# Editing a minibinder against the ascorbate-specific phosphotransferase enzyme IIB component

The surface that this minibinder covers is mostly helical. It runs from a glycine-rich stretch bearing a methionine, past exposed threonines and isoleucines, to a group of lysines, with one more isoleucine on a nearby loop. It belongs to the target, the bacterial ascorbate-specific phosphotransferase enzyme IIB component.

Target sequence: MLNILCVCGNGMGTSTILKISVKKICDEHNIDAAVESCSFGEALSFITTTDLVLTSPEWAGMLPPSNAVIAETKNLIDTAAVTETLLAAVKEHFPNEIK

Starting binder, 87 residues long: NPHGPPSRAELRGIRARAAVLKREASGEDAGEVRRMLDALERVAPRNLLGAVADFLLLIYYFIREDDPDDKAELLNTARDQLRRMQQ

Predicted structure:
């Protein structure tokens, strides 16, 4: 099971929307994932147990060191861009999590 | 500027967006959603543009969401966001 963390630095609405979108993308594409979201300030608490982080470029460079794969897209509410970025990262780094 | 209050032009856009969302609201939550949008319009001038925009996005996605658990999460998030803006 793939642990995905959605990291947003903005308000509560963006993080909730992103988490819901990523859950639906994983379900549609048969990716076995647990999806969580957090603000940037909360990322330290989650990142050590995370396989894949989905975030934007401005936050990606500030994340604490970890073994997580960092997938970046500029617009976290653009479902097409999120889908493309997520699928590319999963296919490259976690192909066994696609059923 | 999402880090400052809305301009006069942005307030007109917020009112127009809220009017569209009020017309789209349906089902058992429609009354609450319309009341929330009315309250949003009253507090928008004294809140950050980014916070107002996030609320409008939450309502937009809530209206279109079919999964009942996700729909409830969006509505609860919208309630919490509005409560913060009303302080």
């Amino acid at each position: 099971m793939l642990n995905i963390l959605c990291v947003c630095g903005n308000g509560m609405g963006t993080s909730t929307i992103l988490k819901i979108s990523v859950k639906k993308i994983c379900d549609e594409h048969n990716i076995d994932a647990a999806v969580e979201s957090c603000s940037f300030g909360e990322a330290l608490s989650f990142i050590t147990t995370t396989d894949l982080v989905l975030t934007s470029p401005e936050w990606a460079g500030m994340l604490p060191p970890s073994n997580a794969v960092i997938a970046e897209t500029k617009n976290l509410i653009d479902t097409a861009a999120v889908t493309e970025t997520l699928l590319a990262a999963v296919k490259e780094h976690f192909p066994n999590e696609i059923k | 500027n999402p880090h400052g209050p809305p301009s006069r032009a942005e307030l007109r856009g917020i009112r127009a967006r809220a009017a569209v969302l009020k017309r789209e609201a349906s089902g058992e939550d429609a009354g609450e959603v319309r009341r929330m949008l009315d309250a949003l319009e009253r507090v928008a001038p004294r809140n950050l543009l980014g916070a107002v925009a996030d609320f409008l996005l939450l309502i937009y996605y809530f209206i279109r969401e079919d999964d009942p658990d996700d729909k409830a999460e969006l509505l609860n998030t919208a309630r919490d966001q509005l409560r913060r803006m009303q302080q």

The binder meets this surface with its third and fourth helices and the loop between them. Each round edits the incumbent, the best design so far, and compares the variant with it. All structures and outcomes here are computed rather than measured, with each predicted complex scored at its interface.

## Round 1: L to Q at position 58, E to Q at position 65

Glutamine replaces two binder residues: L58 in helix 3, which rests against target G13, and E65 in the loop, which forms a salt bridge with target K24.

The variant is far inferior by the score, and it cannot be placed reliably on the target. Losing either a nonpolar contact or a charge pair could be responsible. The starting design remains the incumbent.

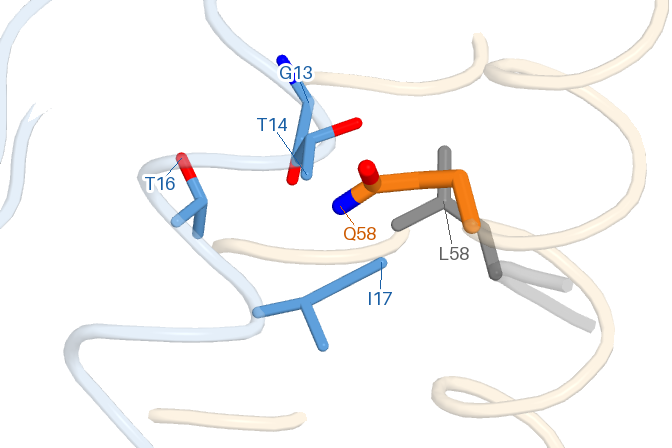
L to Q at binder position 58 is shown near target G13, T14, T16 and I17, with the old side chain gray, the new one orange and target residues blue. The close-ups each come from a single predicted structure, whose polar contacts are dashed; the text counts only contacts that most of the models share.

## Round 2: D to Y at position 70

In binder helix 4, the short, charged D70 lies against target I20. With tyrosine in its place, the design is superior by the score and becomes the incumbent.

Y70 keeps the contact with target I20 and also reaches target K23 and K24. The likely benefit is that a broad ring can cover both an isoleucine and the hydrocarbon stems of lysines, which are charged only at their tips.

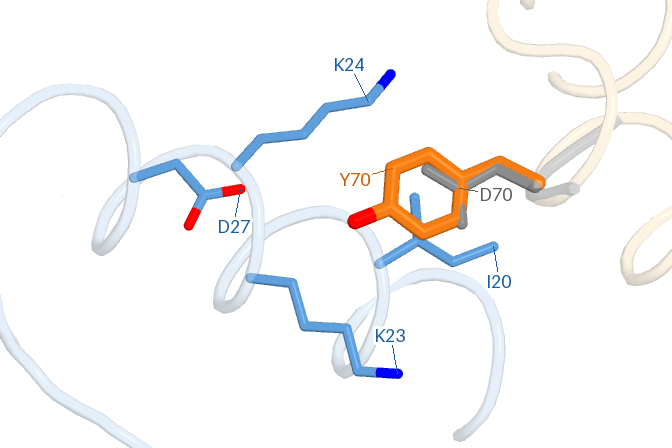
D to Y at binder position 70 appears with target I20, K23, K24 and D27.

## Round 3: D to L at position 54, Y to L at position 61, E to Q at position 73

These edits remove two charges and a ring. In binder helix 3, D54 hydrogen-bonds to the backbone of target G13 and T14 and to that threonine's side chain, while Y61 leans on target I17. In helix 4, E73 touches target T16 and pairs with target K19.

By the score, the result is far inferior. No dependable model of the complex emerges, so the cost cannot be divided among the three edits.

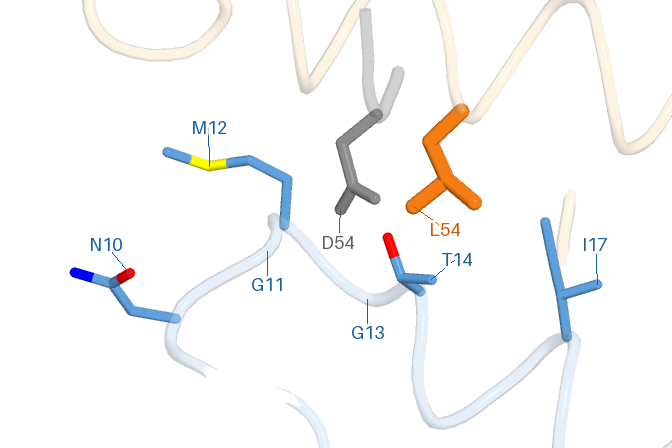
D to L at binder position 54 is drawn beside target N10 through T14 and I17.

## Round 4: D to S at position 54, D to R at position 66

Serine replaces binder D54, the hydrogen-bonding partner of target G13 and T14. Arginine reverses the charge of D66, a loop residue with no consistent target contact.

The pair proves superior by the score, and both edits carry forward. Yet S54 only grazes target T14, R66 finds no lasting partner, and binder D80 loosens against target M12. The contacts do not explain the gain.

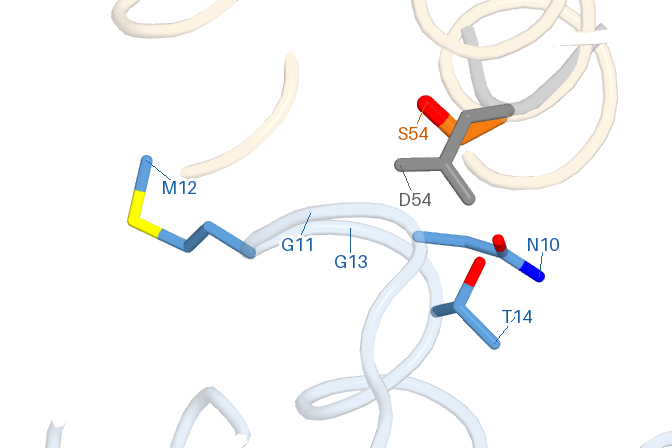
D to S at binder position 54 is shown with target N10 through T14.

## Round 5: S to D at position 54, D to R at position 80

Binder S54, only faintly in contact with target T14, returns to aspartate. D80 in helix 4, which just brushes target M12, becomes arginine.

The score is about level, and the incumbent stays. D54 regains its hydrogen bonds and sits against target G11 and G13, while R80 remains at the fringe of target M12. Extra hydrogen bonds need not bring a net gain, perhaps because a charged group must shed water to form them.

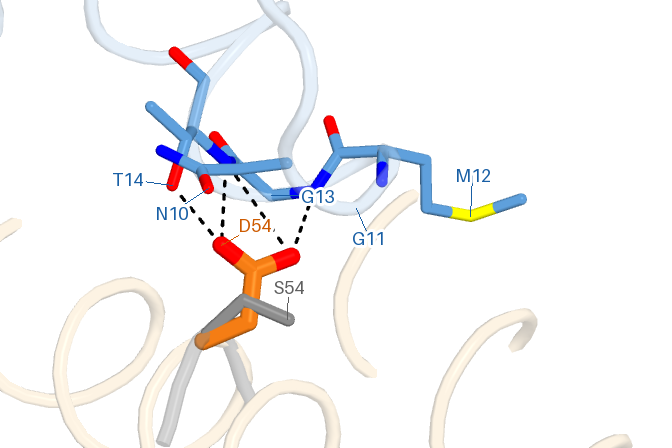
S to D at binder position 54 appears beside target N10 through T14.

## Round 6: L to I at position 57, L to Y at position 58, E to W at position 73

Binder L57, which touches target I17 and I77, changes its branching. Aromatic rings replace L58, which meets target G13 and I17, and E73, the partner of target T16 and K19.

This variant is far inferior by the score, and its placement is uncertain. Tyrosine may crowd the target backbone, and tryptophan cannot keep the salt bridge, but neither effect is isolated.

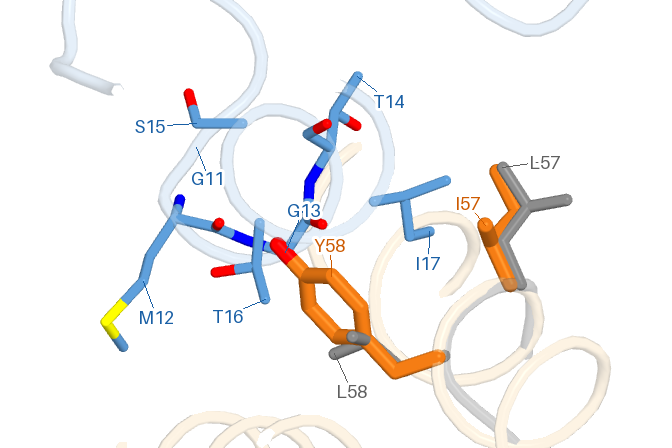
L to I at binder position 57 and L to Y at position 58 are overlaid on the earlier pose, near target G11 through I17.

## Round 7: S to E at position 54

A long acidic side chain replaces binder S54, which scarcely reaches target T14. The edit is inferior by the score, so serine stays.

E54 does contact target G11 and G13, and it hydrogen-bonds to the backbone and side chain of target T14. It lacks the bond that aspartate makes to the backbone of target G13, which suggests that the extra methylene positions the charge less well.

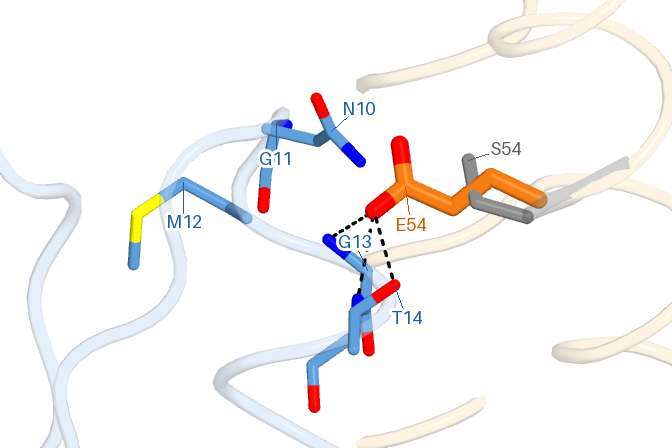
S to E at binder position 54 is drawn with target N10 through T14.

## Round 8: S to T at position 54, L to F at position 57, L to V at position 74

Binder S54, at the edge of target T14, gains a methyl group. L57, against target I17 and I77, becomes aromatic, and L74 in helix 4, against target I20, is shortened.

The combination comes out far inferior by the score. T54 touches target G13, but F57 holds no stable contact and V74 hardly reaches target I20. The weakening of two hydrophobic contacts is a plausible cause.

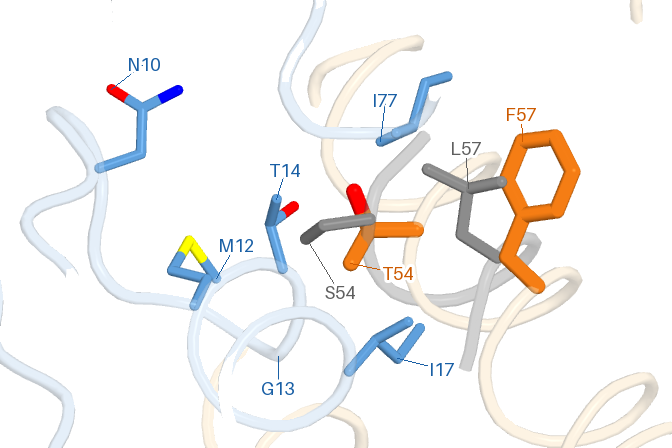
S to T at binder position 54 and L to F at position 57 appear with target residues including G13, T14, I17 and I77.

## Round 9: T to G at position 77

Binder T77 in helix 4 rests on target M12, and glycine removes its side chain. By the score, this design is inferior to the incumbent.

G77 makes no regular contact, and binder E73, one turn away, stops touching target T16. The loss probably reflects the missing packing, although glycine's flexibility may also loosen the helix.

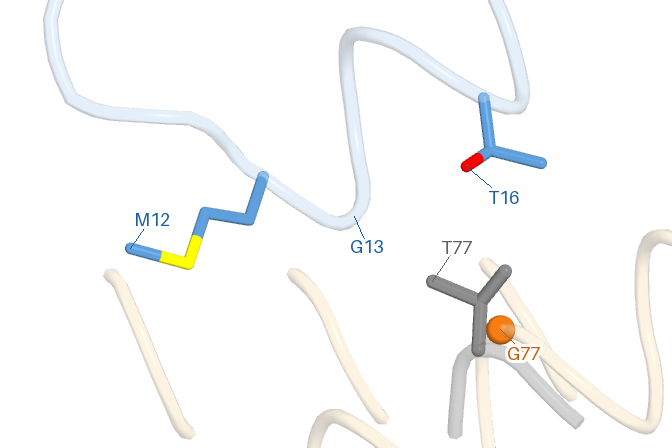
T to G at binder position 77 is shown beside target M12, G13 and T16.

## Round 10: L to V at position 58

Binder L58, in contact with target G13 and I17, becomes smaller but stays nonpolar. The score is essentially unchanged, and the incumbent keeps leucine.

V58 retains only the contact with target G13, while binder D80 and Q81 settle against target M12. The gain on one helix may offset the loss on the other.

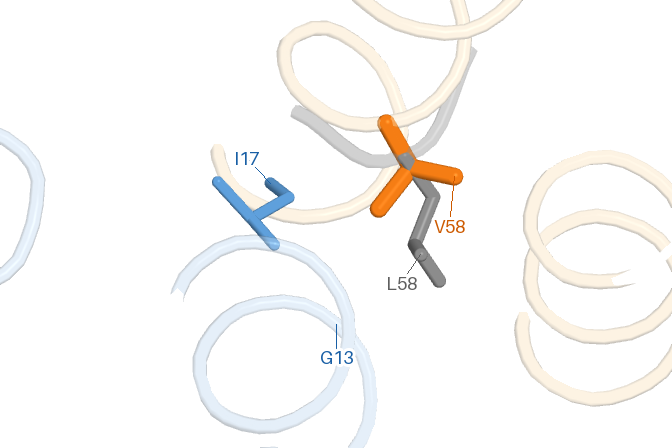
L to V at binder position 58 appears with target G13 and I17.

## Round 11: G to S at position 50, Y to M at position 70, L to S at position 74

Serine replaces binder G50, which has no regular target contact from helix 3, and L74, which touches target I20. Methionine replaces the Y70 ring that covers target I20, K23 and K24.

The outcome is far inferior by the score, with no trustworthy pose to inspect. Two edits reduce the nonpolar surface facing target I20, which may account for the drop.

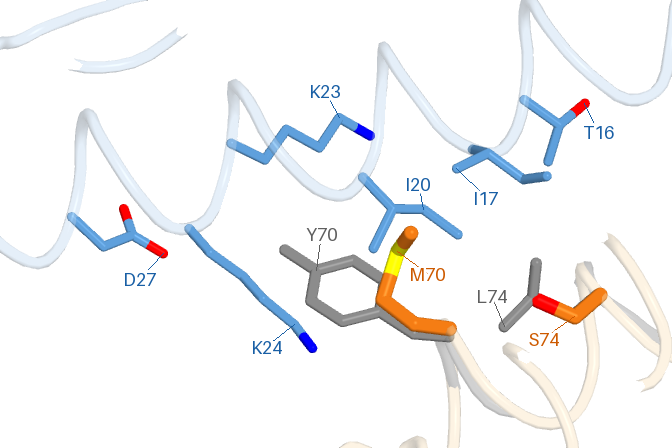
Y to M at binder position 70 and L to S at position 74 are overlaid on the earlier pose, with target residues including I20, K23 and K24.

## Round 12: L to N at position 74, D to I at position 80, R to I at position 84

In binder helix 4, a polar amide replaces L74 beside target I20. Isoleucines replace D80 and R84, which both only skim target M12.

These edits leave the design far inferior by the score, and its position on the target is unresolved. Asparagine would be a poor partner for an isoleucine, though the other edits may contribute.

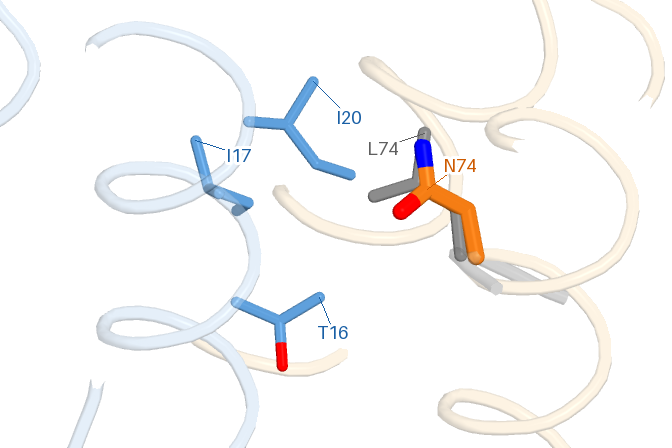
L to N at binder position 74 is overlaid on the earlier pose, near target T16, I17 and I20.

## Round 13: Y to W at position 70, T to I at position 77, R to T at position 84

The ring of binder Y70, over target I20, K23 and K24, grows larger. T77, against target M12, loses its hydroxyl, and R84, marginally in touch with the same methionine, is shortened.

Against the incumbent, the variant is far inferior by the score. The prediction settles on no reliable arrangement, so contacts offer no explanation.

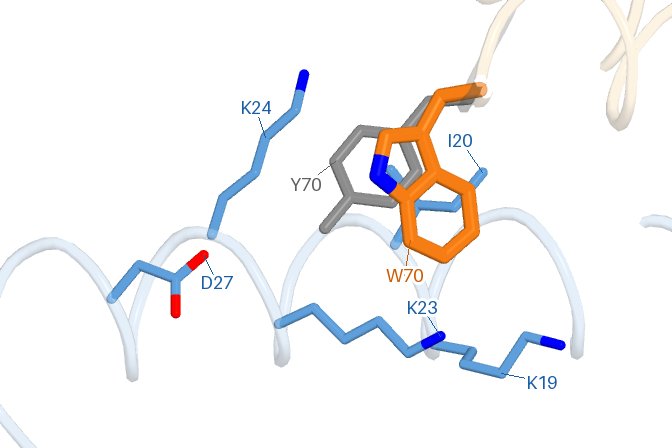
Y to W at binder position 70 is overlaid on the earlier pose, near target K19, I20, K23, K24 and D27.

## Round 14: Y to I at position 70, E to L at position 73, L to M at position 74

Three neighbors in binder helix 4 receive aliphatic side chains. Beforehand, Y70 covers target I20, K23 and K24, E73 engages target T16 and K19, and L74 meets target I20.

The design is inferior by the score, and the binder shifts. I70 touches target I20, S21 and K24, L73 touches target I17 and I20, and M74 touches target I17. Binder L58 and Y61 leave their former partners for target I77, and Y61 hydrogen-bonds to target D78. Without the salt bridge, a more uniformly oily face may hold its register less well.

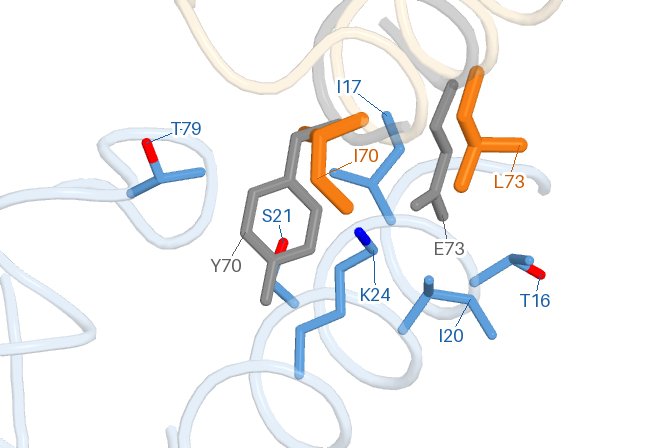
Y to I at binder position 70 and E to L at position 73 appear near target I17, I20, S21 and K24, with the old binder overlaid on the new pose.

## Round 15: S to D at position 54, L to V at position 58, D to R at position 80

This round joins the edits of rounds 5 and 10. In the incumbent, S54 grazes target T14, L58 lies against target G13 and I17, and D80 brushes target M12.

Together the edits are superior by the score, and all three enter the new incumbent. D54 touches target G11 and hydrogen-bonds to target G13 and T14, and V58 rests on target G13. R80 stays peripheral, while binder Q81 gains contact with target M12. Since neither part helps alone, the benefit seems to lie in the combination. Perhaps valine lets the aspartate one turn away seat more comfortably.

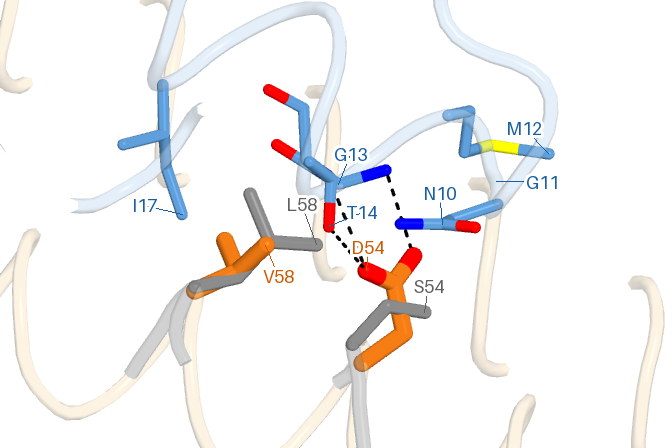
S to D at binder position 54 and L to V at position 58 are shown with target N10 through T14 and I17.

## Round 16: D to N at position 54, V to Y at position 58, Y to A at position 70

Binder D54, bonded to target G13 and T14, loses its charge. V58, against target G13, gains a ring, and Y70 gives up its ring over target I20, K23 and K24.

By the score this variant is far inferior, and no clear pose results. Weaker hydrogen bonding, crowding at the glycine and lost packing are all possible causes.

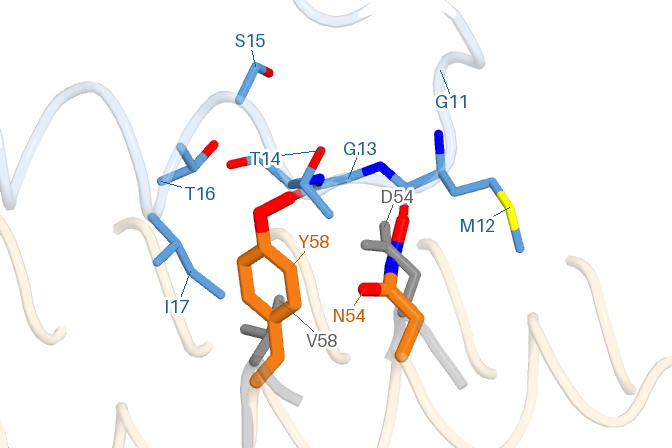
D to N at binder position 54 and V to Y at position 58 appear beside target G11 through I17.

## Round 17: Y to E at position 70, R to F at position 84

An acid replaces binder Y70, which spans target I20, K23 and K24. Phenylalanine replaces R84, only lightly in contact with target M12.

The pair is inferior by the score. E70 touches only target I20 and forms no salt bridge with the nearby lysines, while F84 finds no steady partner. This mirrors round 2 and suggests that the site rewards packing more than complementary charge.

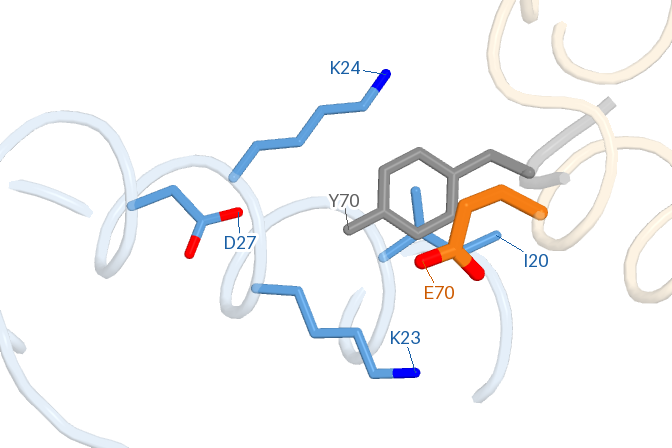
Y to E at binder position 70 is drawn with target I20, K23, K24 and D27.

## Round 18: V to E at position 58, Y to W at position 61

In binder helix 3, V58 beside target G13 becomes acidic, and Y61 on target I17 takes a larger ring. The result is far inferior by the score.

Both new residues keep those partners, but binder D54 loses its packing against target G11 and G13 and its hydrogen bond to the latter's backbone. A second acid nearby, or the added bulk, may push the aspartate out of place.

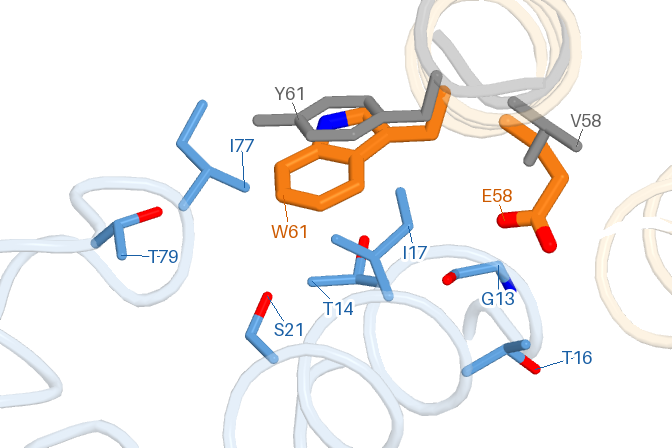
V to E at binder position 58 and Y to W at position 61 are shown with target residues including G13, T14, I17 and I77.

## The resulting design

The best design overall is the incumbent from round 15: NPHGPPSRAELRGIRARAAVLKREASGEDAGEVRRMLDALERVAPRNLLGAVADFLLVIYYFIRERDPDYKAELLNTARRQLRRMQQ

It differs from the start by L to V at position 58, D to R at position 66, D to Y at position 70 and D to R at position 80. It is far superior to the start by the score, and its interface is predicted with confidence.

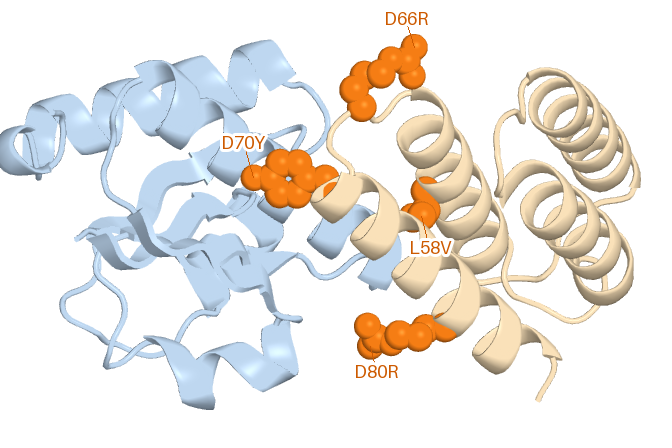
The whole final complex shows the target in pale blue and the binder in pale orange, with side chains that differ from the start as orange spheres.

## What this target wants from a binder

The predictions favor a nonpolar center, with binder L57 on target I17 and I77, Y61 on target I17, and L74 on target I20. Tyrosine at binder position 70, the one gain traced to a single edit, extends this cover over target K23 and K24. At the rim, binder E65 and E73 pair with target K24 and K19, respectively. Positions 57, 61, 65, 73 and 74 change only alongside others, so their individual needs are less certain.

Near the target's glycines, the predictions favor short side chains: serine or aspartate at binder position 54 and valine or leucine at 58, with aspartate and valine together in the best design. Binder T77 and Q81 cover target M12, and T77 also hydrogen-bonds to target T16. Binder positions 66, 80 and 84 make little direct contact.

The predictions disfavor glutamate at binder position 54, glycine at 77 and an acid at 70. They also disfavor combinations that put bulky or polar residues at 58, shrink L74 or make it polar, or remove either salt bridge.